The starting design is a three-helix minibinder against a periplasmic heavy metal sensor from Sulfurimonas.

Target: MKKTLLTLLTATMLLTGVSTLLNANQGDKAAKPFLIQGKLPHLTMMVKILWDDEDLALTPEQKTKLLTIRKHTMGTAKTLKIQIIKLENEVVKRSNENAKPASLKALVDDIAKLRAEATMVHLDCIYDTRMILSEDQLYVVE

Starting design: SEEEFEEAMEMLEEMMRWMKRHKGSMSKEKALRMFERFIEEVEEDVSEEELEILAFYFLQFYNDLFSNQ

In silico complex, binder last:
């Protein structure tokens, strides 16, 4: 076990301030209007957590293909997140300046389009990953 | 960012659901190793403070998962 992980777990158990932060996060979270929220699997993450699992038994060829999908997916997702954050910040700024809502529509439409693209990136990643894995492997990871 | 932390929390919950489904073959050592790999996946996207929050949630789950052994 990495020293960093052990240190993090030990420090967390001893910290009194974590309860205050966790309460703020739990009490302040509201459902965000994403296109698909909390229902799509993080299949690539689960495959990476189980990378060397004996029951999953990834082959070297599968690992190479999965790392390629991961690199492309993460790169595209990063670009989309940067664009979404920029536009959302502009909407918030103009709203705080009492802009008429109709004047914000083009920005909101652009955000919706970018979030749809991010959703498609996630769906493509899930599909491509499933096409690489066998039915038996999918049963293990899913 | 807040969005990256929310995604990391969803990923943590997915991993914990998997551990619960596979409780019969789960050792404490395997669970901690899986959490270490989870941290490797998210550590560049979230702050150190946010990592401590994720670790706190995982420890609560971990203690519950093994409380009746």
């Amino acid at each position: 076990m990495k020293k960093t992980l052990l240190t993090l777990l030990t420090a967390t158990m001893l910290l009194t301030g974590v309860s205050t932060l966790l309460n703020a996060n739990q009490g302040d979270k509201a459902a965000k209007p994403f296109l698909i929220q909390g229902k799509l699997p993080h299949l690539t993450m689960m495959v990476k957590i189980l990378w060397d699992d004996e029951d999953l038994a990834l082959t070297p060829e599968q690992k190479t293909k999965l790392l390629t999908i991961r690199k492309h997916t993460m790169g595209t997702a990063k670009t989309l997140k940067i664009q979404i954050i920029k536009l959302e910040n502009e909407v918030v700024k103009r709203s705080n300046e009492n802009a008429k809502p109709a004047s914000l529509k083009a920005l909101v439409d652009d955000i919706a389009k970018l979030r749809a693209e991010a959703t498609m990136v996630h769906l493509d990643c899930i599909y491509d990953t499933r096409m690489i894995l066998s039915e038996d492997q999918l049963y293990v990871v899913e | 960012s807040e969005e990256e932390f929310e995604e990391a929390m969803e990923m943590l919950e997915e991993m914990m659901r998997w551990m619960k489904r596979h409780k019969g073959s789960m050792s404490k050592e395997k669970a901690l190793r899986m959490f270490e790999r989870f941290i490797e996946e998210v550590e560049e996207d979230v702050s150190e403070e946010e990592l401590e929050i994720l670790a706190f949630y995982f420890l609560q789950f971990y203690n519950d998962l093994f409380s009746n052994q």

Binder helix 1 runs past the target's His42, Met45 and Met46, with Trp18 resting on the target's Met46, Leu50 and Val141. Helix 2 covers the target's Ile49 and forms salt bridges around it, while helix 3 lies against the target's N-terminal stretch.

Every structure and outcome here is computed, and none is measured. Each step mutates the incumbent, the best design so far, at three positions at once, so no single mutation can be credited with certainty. Residues belong to the binder unless marked as the target's.

## Step 1

Is a variant with valine in place of Met15, aspartate in place of Leu32 and aspartate in place of Glu41 worth synthesizing for tighter binding?

Result: Probably not; predicted binding is about unchanged, and the incumbent stays. Asp41 gives up packing on target Lys48 but keeps the salt bridge to target Arg70. Position 15 trades target Ile49 for Met45, and position 32 leaves target Met1. These shorter side chains seem tolerated.

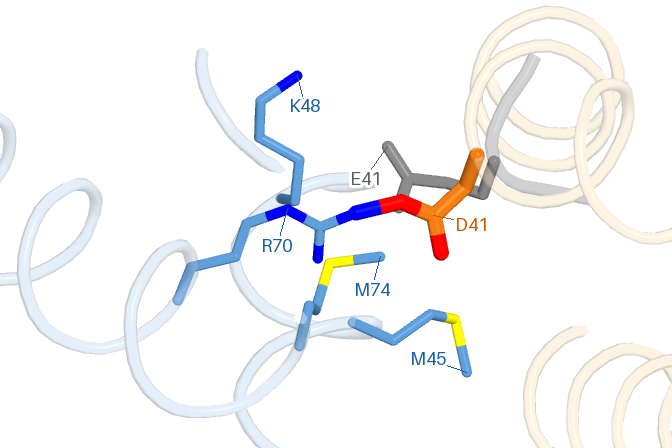
Aspartate in place of Glu41 near target Lys48 and Arg70, with the old side chain gray, the new one orange and target residues blue. Each close-up shows one of several predicted models, with close polar atoms joined by dashes; the text follows the consensus of the predictions, so the two can differ.

## Step 2

Do leucine in place of Glu7, alanine in place of Glu52 and glutamine in place of Leu59 make a poorer binder?

Result: No, a better one is predicted, and it becomes the incumbent. Glu7 paired with target Lys81; Leu7 instead packs on target Pro33 and Phe34, nonpolar rings that suit it. Glu4 takes over the salt bridge, so the new packing may come cheaply. Position 52 remains marginal, and position 59 loosens its contact with target Leu9 and Met13.

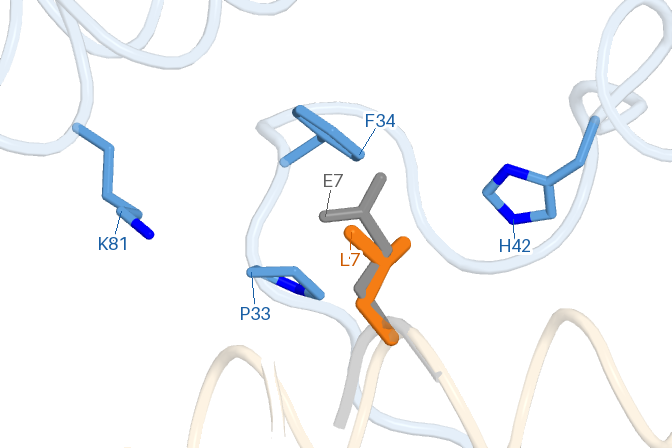
Leucine in place of Glu7, with target Pro33, Phe34 and Lys81.

## Step 3

Keep, cut or indifferent: aspartate in place of Glu4, phenylalanine in place of Glu14 and valine in place of Leu32?

Result: Cut; predicted binding worsens sharply. Phe14 touches more of the target but cannot make Glu14's hydrogen bond to the backbone of target His42, and the binder shifts. Asp4 loses the bridge to target Lys81, and Val32 makes no lasting contact. Extra packing apparently cannot replace these polar links.

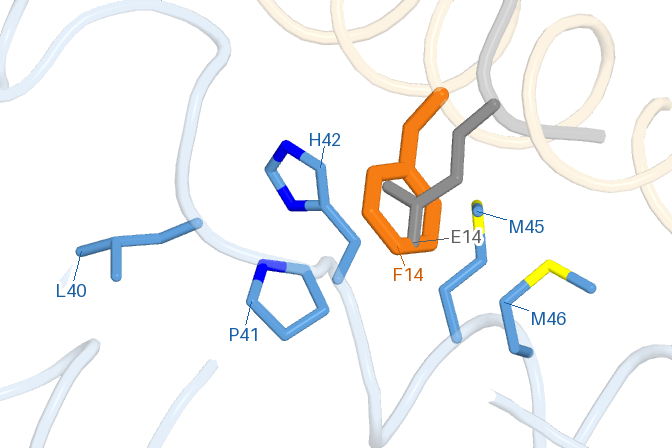
Phenylalanine in place of Glu14, with target Pro41, His42 and Met46.

## Step 4

How do arginine in place of Glu14, leucine in place of Met34 and leucine in place of Ile53 affect affinity?

Result: Predicted affinity decreases greatly. Arg14 still meets target His42 and Met46, but the backbone hydrogen bond goes and the binder moves. A backbone NH needs an acceptor, which arginine's side chain lacks. Leu34 retains target Ile49 and Leu50, while position 53 loses target Val18 and Leu22.

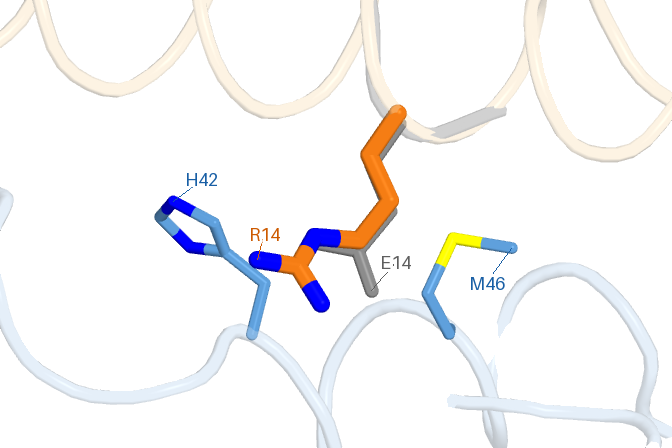
Arginine in place of Glu14 near target His42 and Met46, with the old binder overlaid on the new pose.

## Step 5

With aspartate in place of Arg21, glycine in place of Lys30 and methionine in place of Leu32, is binding predicted to drop?

Result: Yes, it is predicted to drop. Arg21's hydrogen bond to the backbone of target Glu142 disappears, as does Lys30's salt bridge to target Asp53. Met32 gains packing on target Leu5, but these acidic parts of the target probably favor positive neighbors.

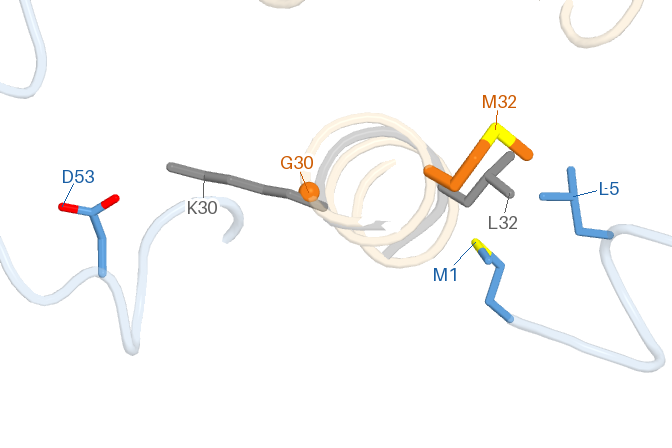
Methionine in place of Leu32 and glycine in place of Lys30, with target Met1, Leu5 and Asp53.

## Step 6

Is it worth making a variant with leucine in place of Glu3, lysine in place of Glu10 and isoleucine in place of Arg37?

Result: No, it is expected to bind worse. Leu3 meets target Gln37 instead of Pro33 and Arg115. Lys10 loses the hydrogen bond to target His42 and may be repelled by target Lys32. Ile37 keeps target Ile49 but cannot pair with target Asp52. The binder shifts, plausibly because so many polar links go together.

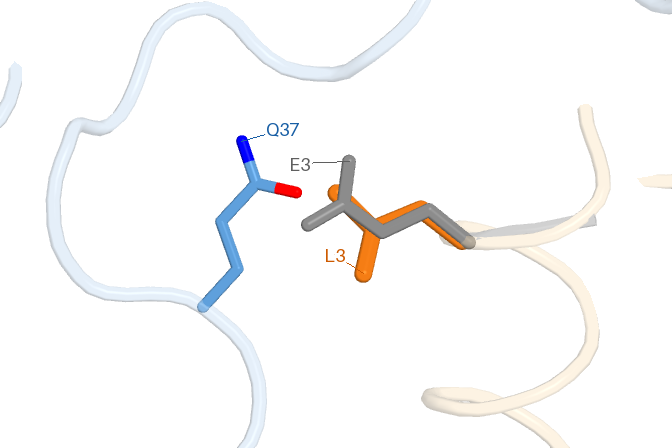
Leucine in place of Glu3 near target Gln37, with the old binder overlaid on the new pose.

## Step 7

Do glutamine in place of Glu14, phenylalanine in place of Trp18 and glycine in place of Ala55 give a poorer binder?

Result: Yes, far poorer in the prediction. Gln14, though similar in shape to glutamate, loses the backbone bond to target His42. Phe18 still packs on target Met46 and Leu50 but has no ring NH to offer the backbone of target Val140. Gly55 leaves target Leu8 and may weaken its helix, and the pose changes.

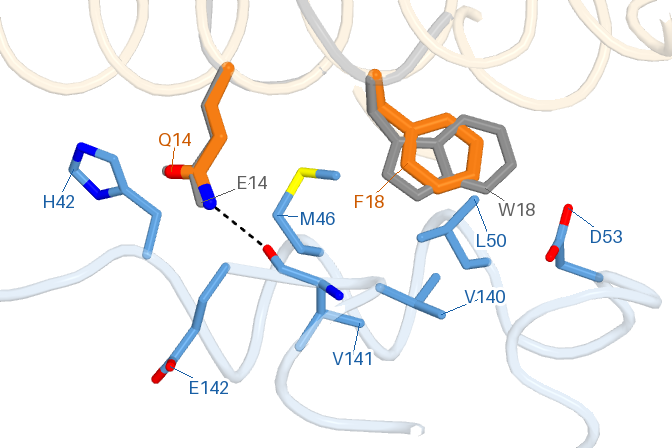
Glutamine in place of Glu14 and phenylalanine in place of Trp18 near target His42, Met46, Leu50 and Val140, with the old binder overlaid on the new pose.

## Step 8

What is the call on serine in place of Glu14, glycine in place of Phe38 and arginine in place of Ala52?

Result: Cut; modelled binding falls steeply. Ser14 seems too short, only grazing target His42 and Met46. Gly38 removes a ring that lay on target Ile49, Arg52 adds no firm contact, and the binder slides. Every replacement of Glu14 has cost its backbone bond.

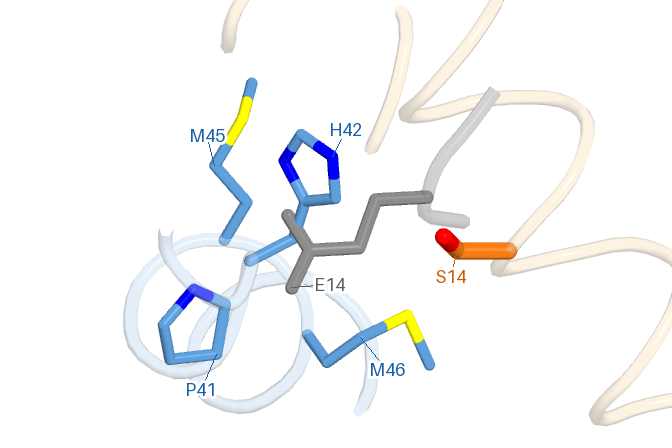
Serine in place of Glu14, with target Pro41, His42 and Met46.

## Step 9

What happens to affinity with tyrosine in place of Glu4, alanine in place of Glu6 and aspartate in place of Glu10?

Result: Predicted affinity increases greatly, and this variant becomes the incumbent. Tyr4 packs on target Pro33 and Lys81, while Asp45 takes up the salt bridge to that lysine. Ala6 fits against target Gly27 and Ala30, where glutamate only brushed Ala31. Asp10 keeps the hydrogen bond to target His42 and adds a bridge to target Lys32. Together they appear to seat helix 1 more snugly.

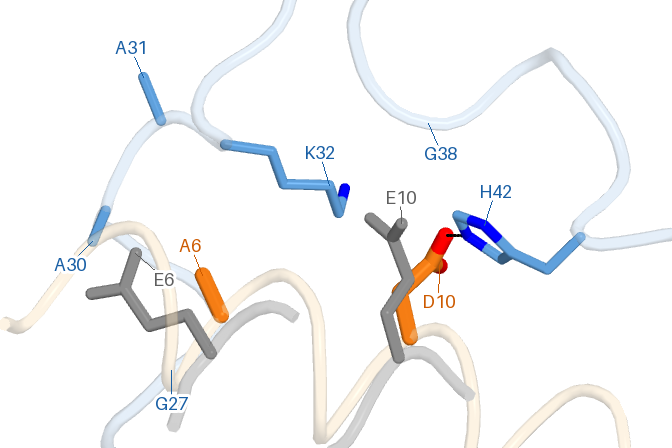
Aspartate in place of Glu10 and alanine in place of Glu6, with target Gly27, Ala30, Lys32 and His42.

## Step 10

Given glutamate in place of Tyr4, glutamate in place of Asp10 and aspartate in place of Glu44, should binding drop?

Result: Yes, a drop is predicted. Glu4 regains its bridge to target Lys81 but loses target Pro33. Glu10 holds target His42 but loses target Lys32. Since position 44 hardly touched the target, Tyr4, Asp10 or both probably contribute to the previous gain.

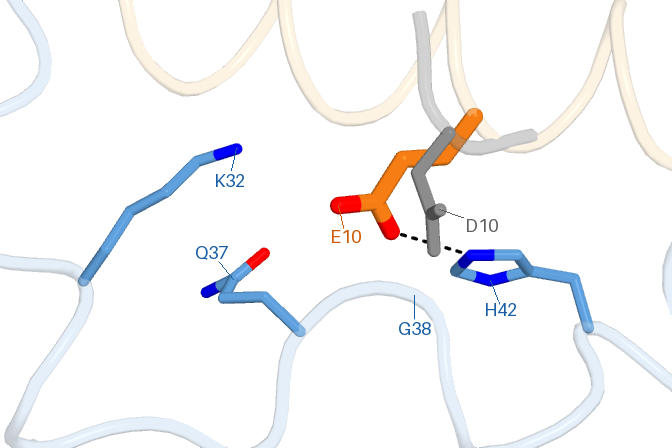
Glutamate in place of Asp10, with target Lys32 and His42.

## Step 11

Does a variant with glutamate in place of Tyr4, glutamine in place of Ala6 and glutamine in place of Trp18 merit synthesis?

Result: No, it is predicted to bind far worse. Gln18 preserves the backbone bond to target Val140 but loses target Leu50 and Val141, suggesting that the bond alone is insufficient. Gln6 leaves target Gly27 and Ala30 for Lys32, and both Glu4 and Leu7 are off target Pro33 in the shifted pose.

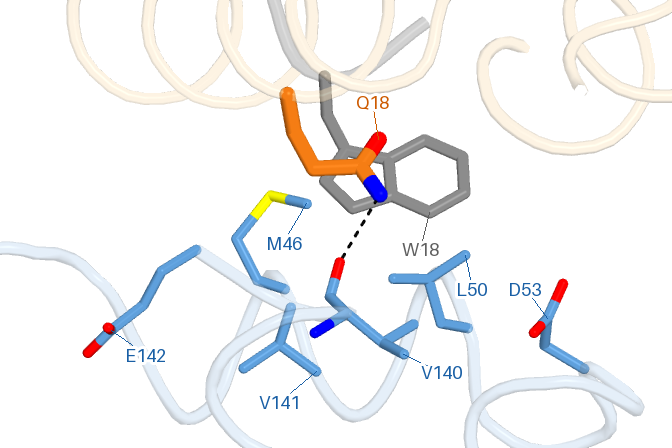
Glutamine in place of Trp18, with target Met46, Leu50, Val140 and Val141.

## Step 12

Is the binder poorer with asparagine in place of Trp18, histidine in place of Arg21 and alanine in place of Ile53?

Result: Yes, much poorer by computation. Asn18 bonds to the backbone of target Val140 and Val141, yet packs only on target Met46. His21 loses the bond to target Glu142, Ala53 picks up target Leu21, and the binder moves. Again, a small polar group seems no substitute for tryptophan's broad ring.

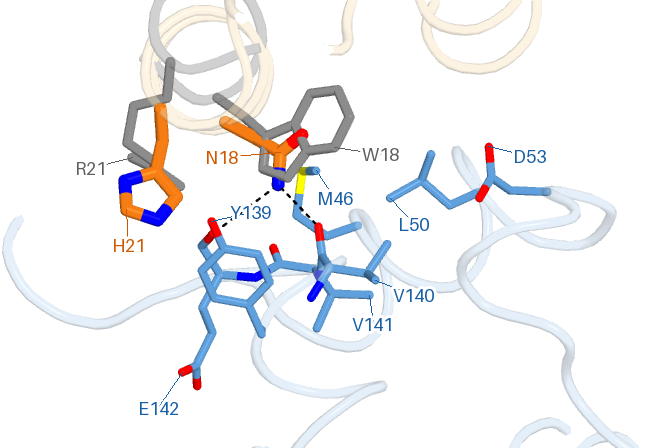
Asparagine in place of Trp18 and histidine in place of Arg21, with target Met46, Leu50, Val140 and Glu142.

## Step 13

Should leucine in place of Met34, leucine in place of Glu43 and valine in place of Asn63 be kept or cut?

Result: Cut; predicted binding is much weaker. Leu34 meets the same target Ile49 and Leu50, Leu43 gains target Lys2, and Val63 stays clear. These contacts do not explain the loss, although the binder shifts and helix 1 leaves target Pro33. Branched leucine may fit less well than flexible methionine.

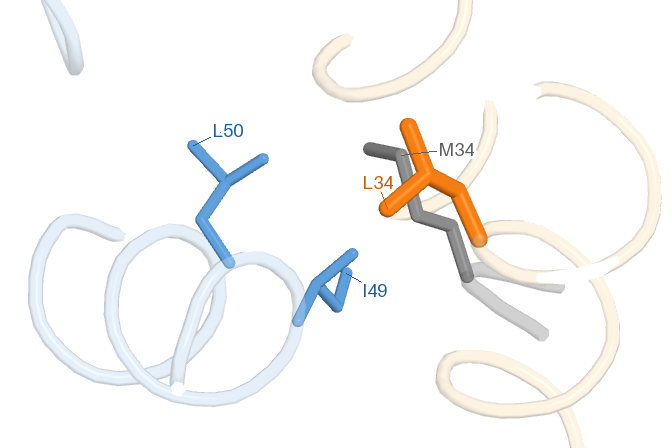
Leucine in place of Met34, with target Ile49 and Leu50.

## Step 14

How does affinity respond to isoleucine in place of Leu32, proline in place of Glu41 and arginine in place of Ala52?

Result: Computed affinity decreases sharply. Pro41 loses the bridge to target Arg70 and the packing on target Met45 and Lys48, and proline can distort a helix. Aspartate kept that bridge in step 1, so an acid may be what matters. Ile32 gains target Met13 and Leu14, while Arg52 remains peripheral.

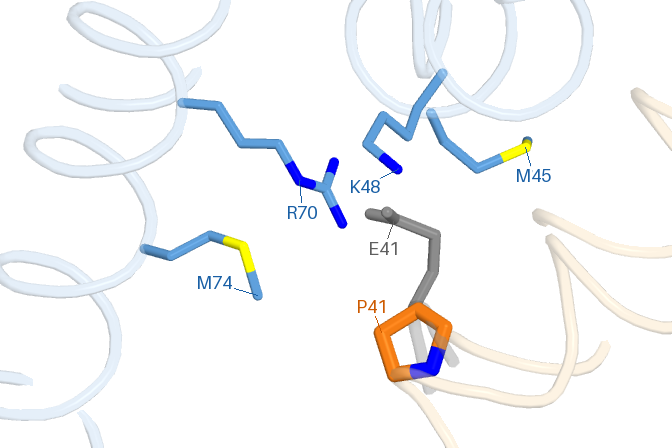
Proline in place of Glu41, with target Met45, Lys48 and Arg70.

## Step 15

Suppose serine is in place of Asp10, methionine in place of Phe35 and isoleucine in place of Phe38: does predicted binding drop?

Result: Yes, it is predicted to drop a long way. Ser10 touches target Met45, giving up both polar links to target Lys32 and His42, and the binder repositions. Met35 trades target Leu6 for Leu5, and Ile38 packs on target Ile49. Losing two aromatic rings could also disturb the binder's fold.

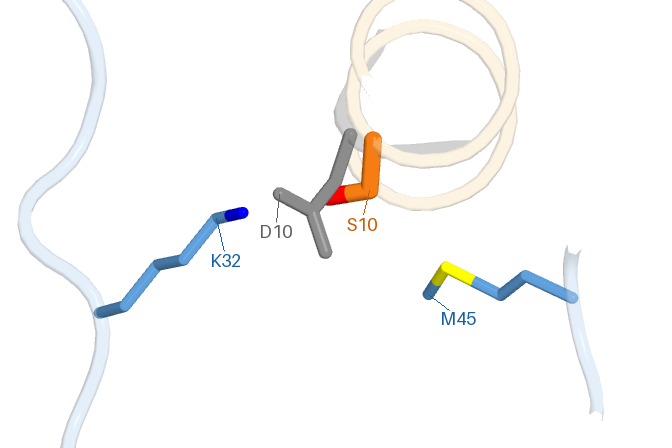
Serine in place of Asp10 near target Lys32 and Met45, with the old binder overlaid on the new pose.

## Step 16

Are asparagine in place of Glu3, threonine in place of Ile53 and asparagine in place of Gln60 worth synthesizing together?

Result: Probably not; modelled binding looks level, and the incumbent stays. Asn3 loses the bridge to target Arg115 but also removes a negative charge near target Glu88, effects that may cancel. Thr53 meets target Leu22, Asn60 makes no lasting contact, and Tyr4 adds a bond to the backbone of target Lys81.

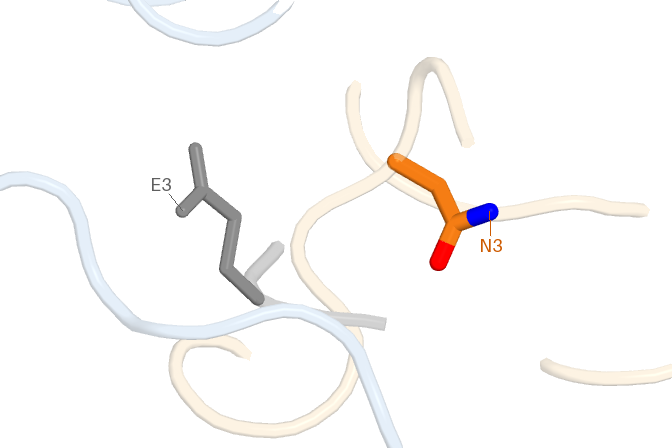
Asparagine in place of Glu3, with the old binder overlaid on the new pose and no target residue near enough to draw.

## Step 17

Do leucine in place of Glu3, isoleucine in place of Met9 and asparagine in place of Asp45 yield a poorer binder?

Result: Yes, a far poorer one is predicted. Leu3 adds packing on target Lys81 and Ile85 but loses target Arg115, while Tyr4 and Leu7 come off target Pro33. Asn45 loses the bridge to target Lys81, and position 9 stays outside the interface. Since step 16 tolerates losing the Arg115 bridge, the other losses are likelier causes.

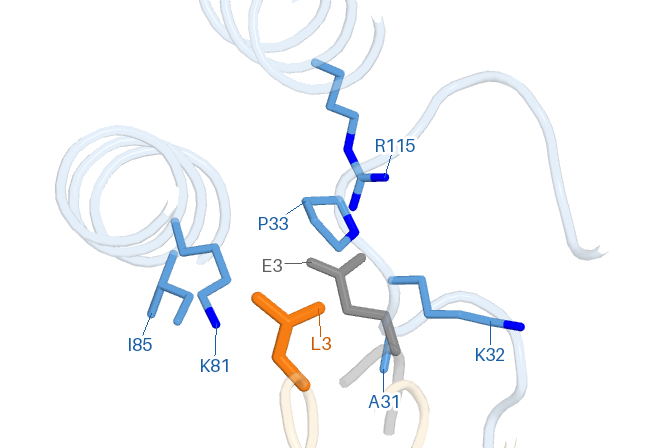
Leucine in place of Glu3, with target Pro33, Lys81, Ile85 and Arg115.

## The final design

The best design comes from step 9 and is predicted to bind far better than the start, with a confidently modelled interface. It carries Leu7, Ala52 and Gln59 from step 2, plus Tyr4, Ala6 and Asp10.

Final design: SEEYFALAMDMLEEMMRWMKRHKGSMSKEKALRMFERFIEEVEEDVSEEELAILAFYFQQFYNDLFSNQ

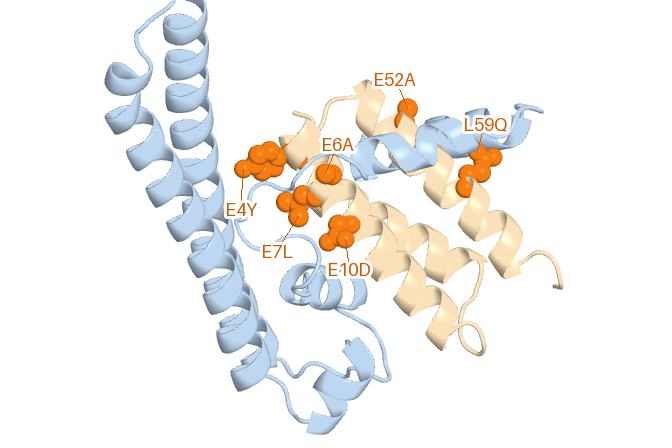
The final complex, with the target pale blue, the binder pale orange and side chains that differ from the start as orange spheres.

The predictions favor an interface led by helix 1: tyrosine at 4 and leucine at 7 on target Pro33, a small residue at 6, and aspartate at 10 between target Lys32 and His42. They also favor glutamate at 14 for the backbone of target His42, and tryptophan at 18, which combines broad nonpolar packing with a hydrogen bond.

Around that core, they favor methionine at 34 over target Ile49 and Leu50, positive residues at 21, 30 and 37 facing target Glu142, Asp53 and Asp52, and acids at 41 and 45 facing target Arg70 and Lys81. Although no mutation is tested alone, the predictions argue against replacing Glu14 or Trp18, putting leucine at 3 or 34, introducing glycine or proline into the helices, and trading well-placed polar links for extra packing.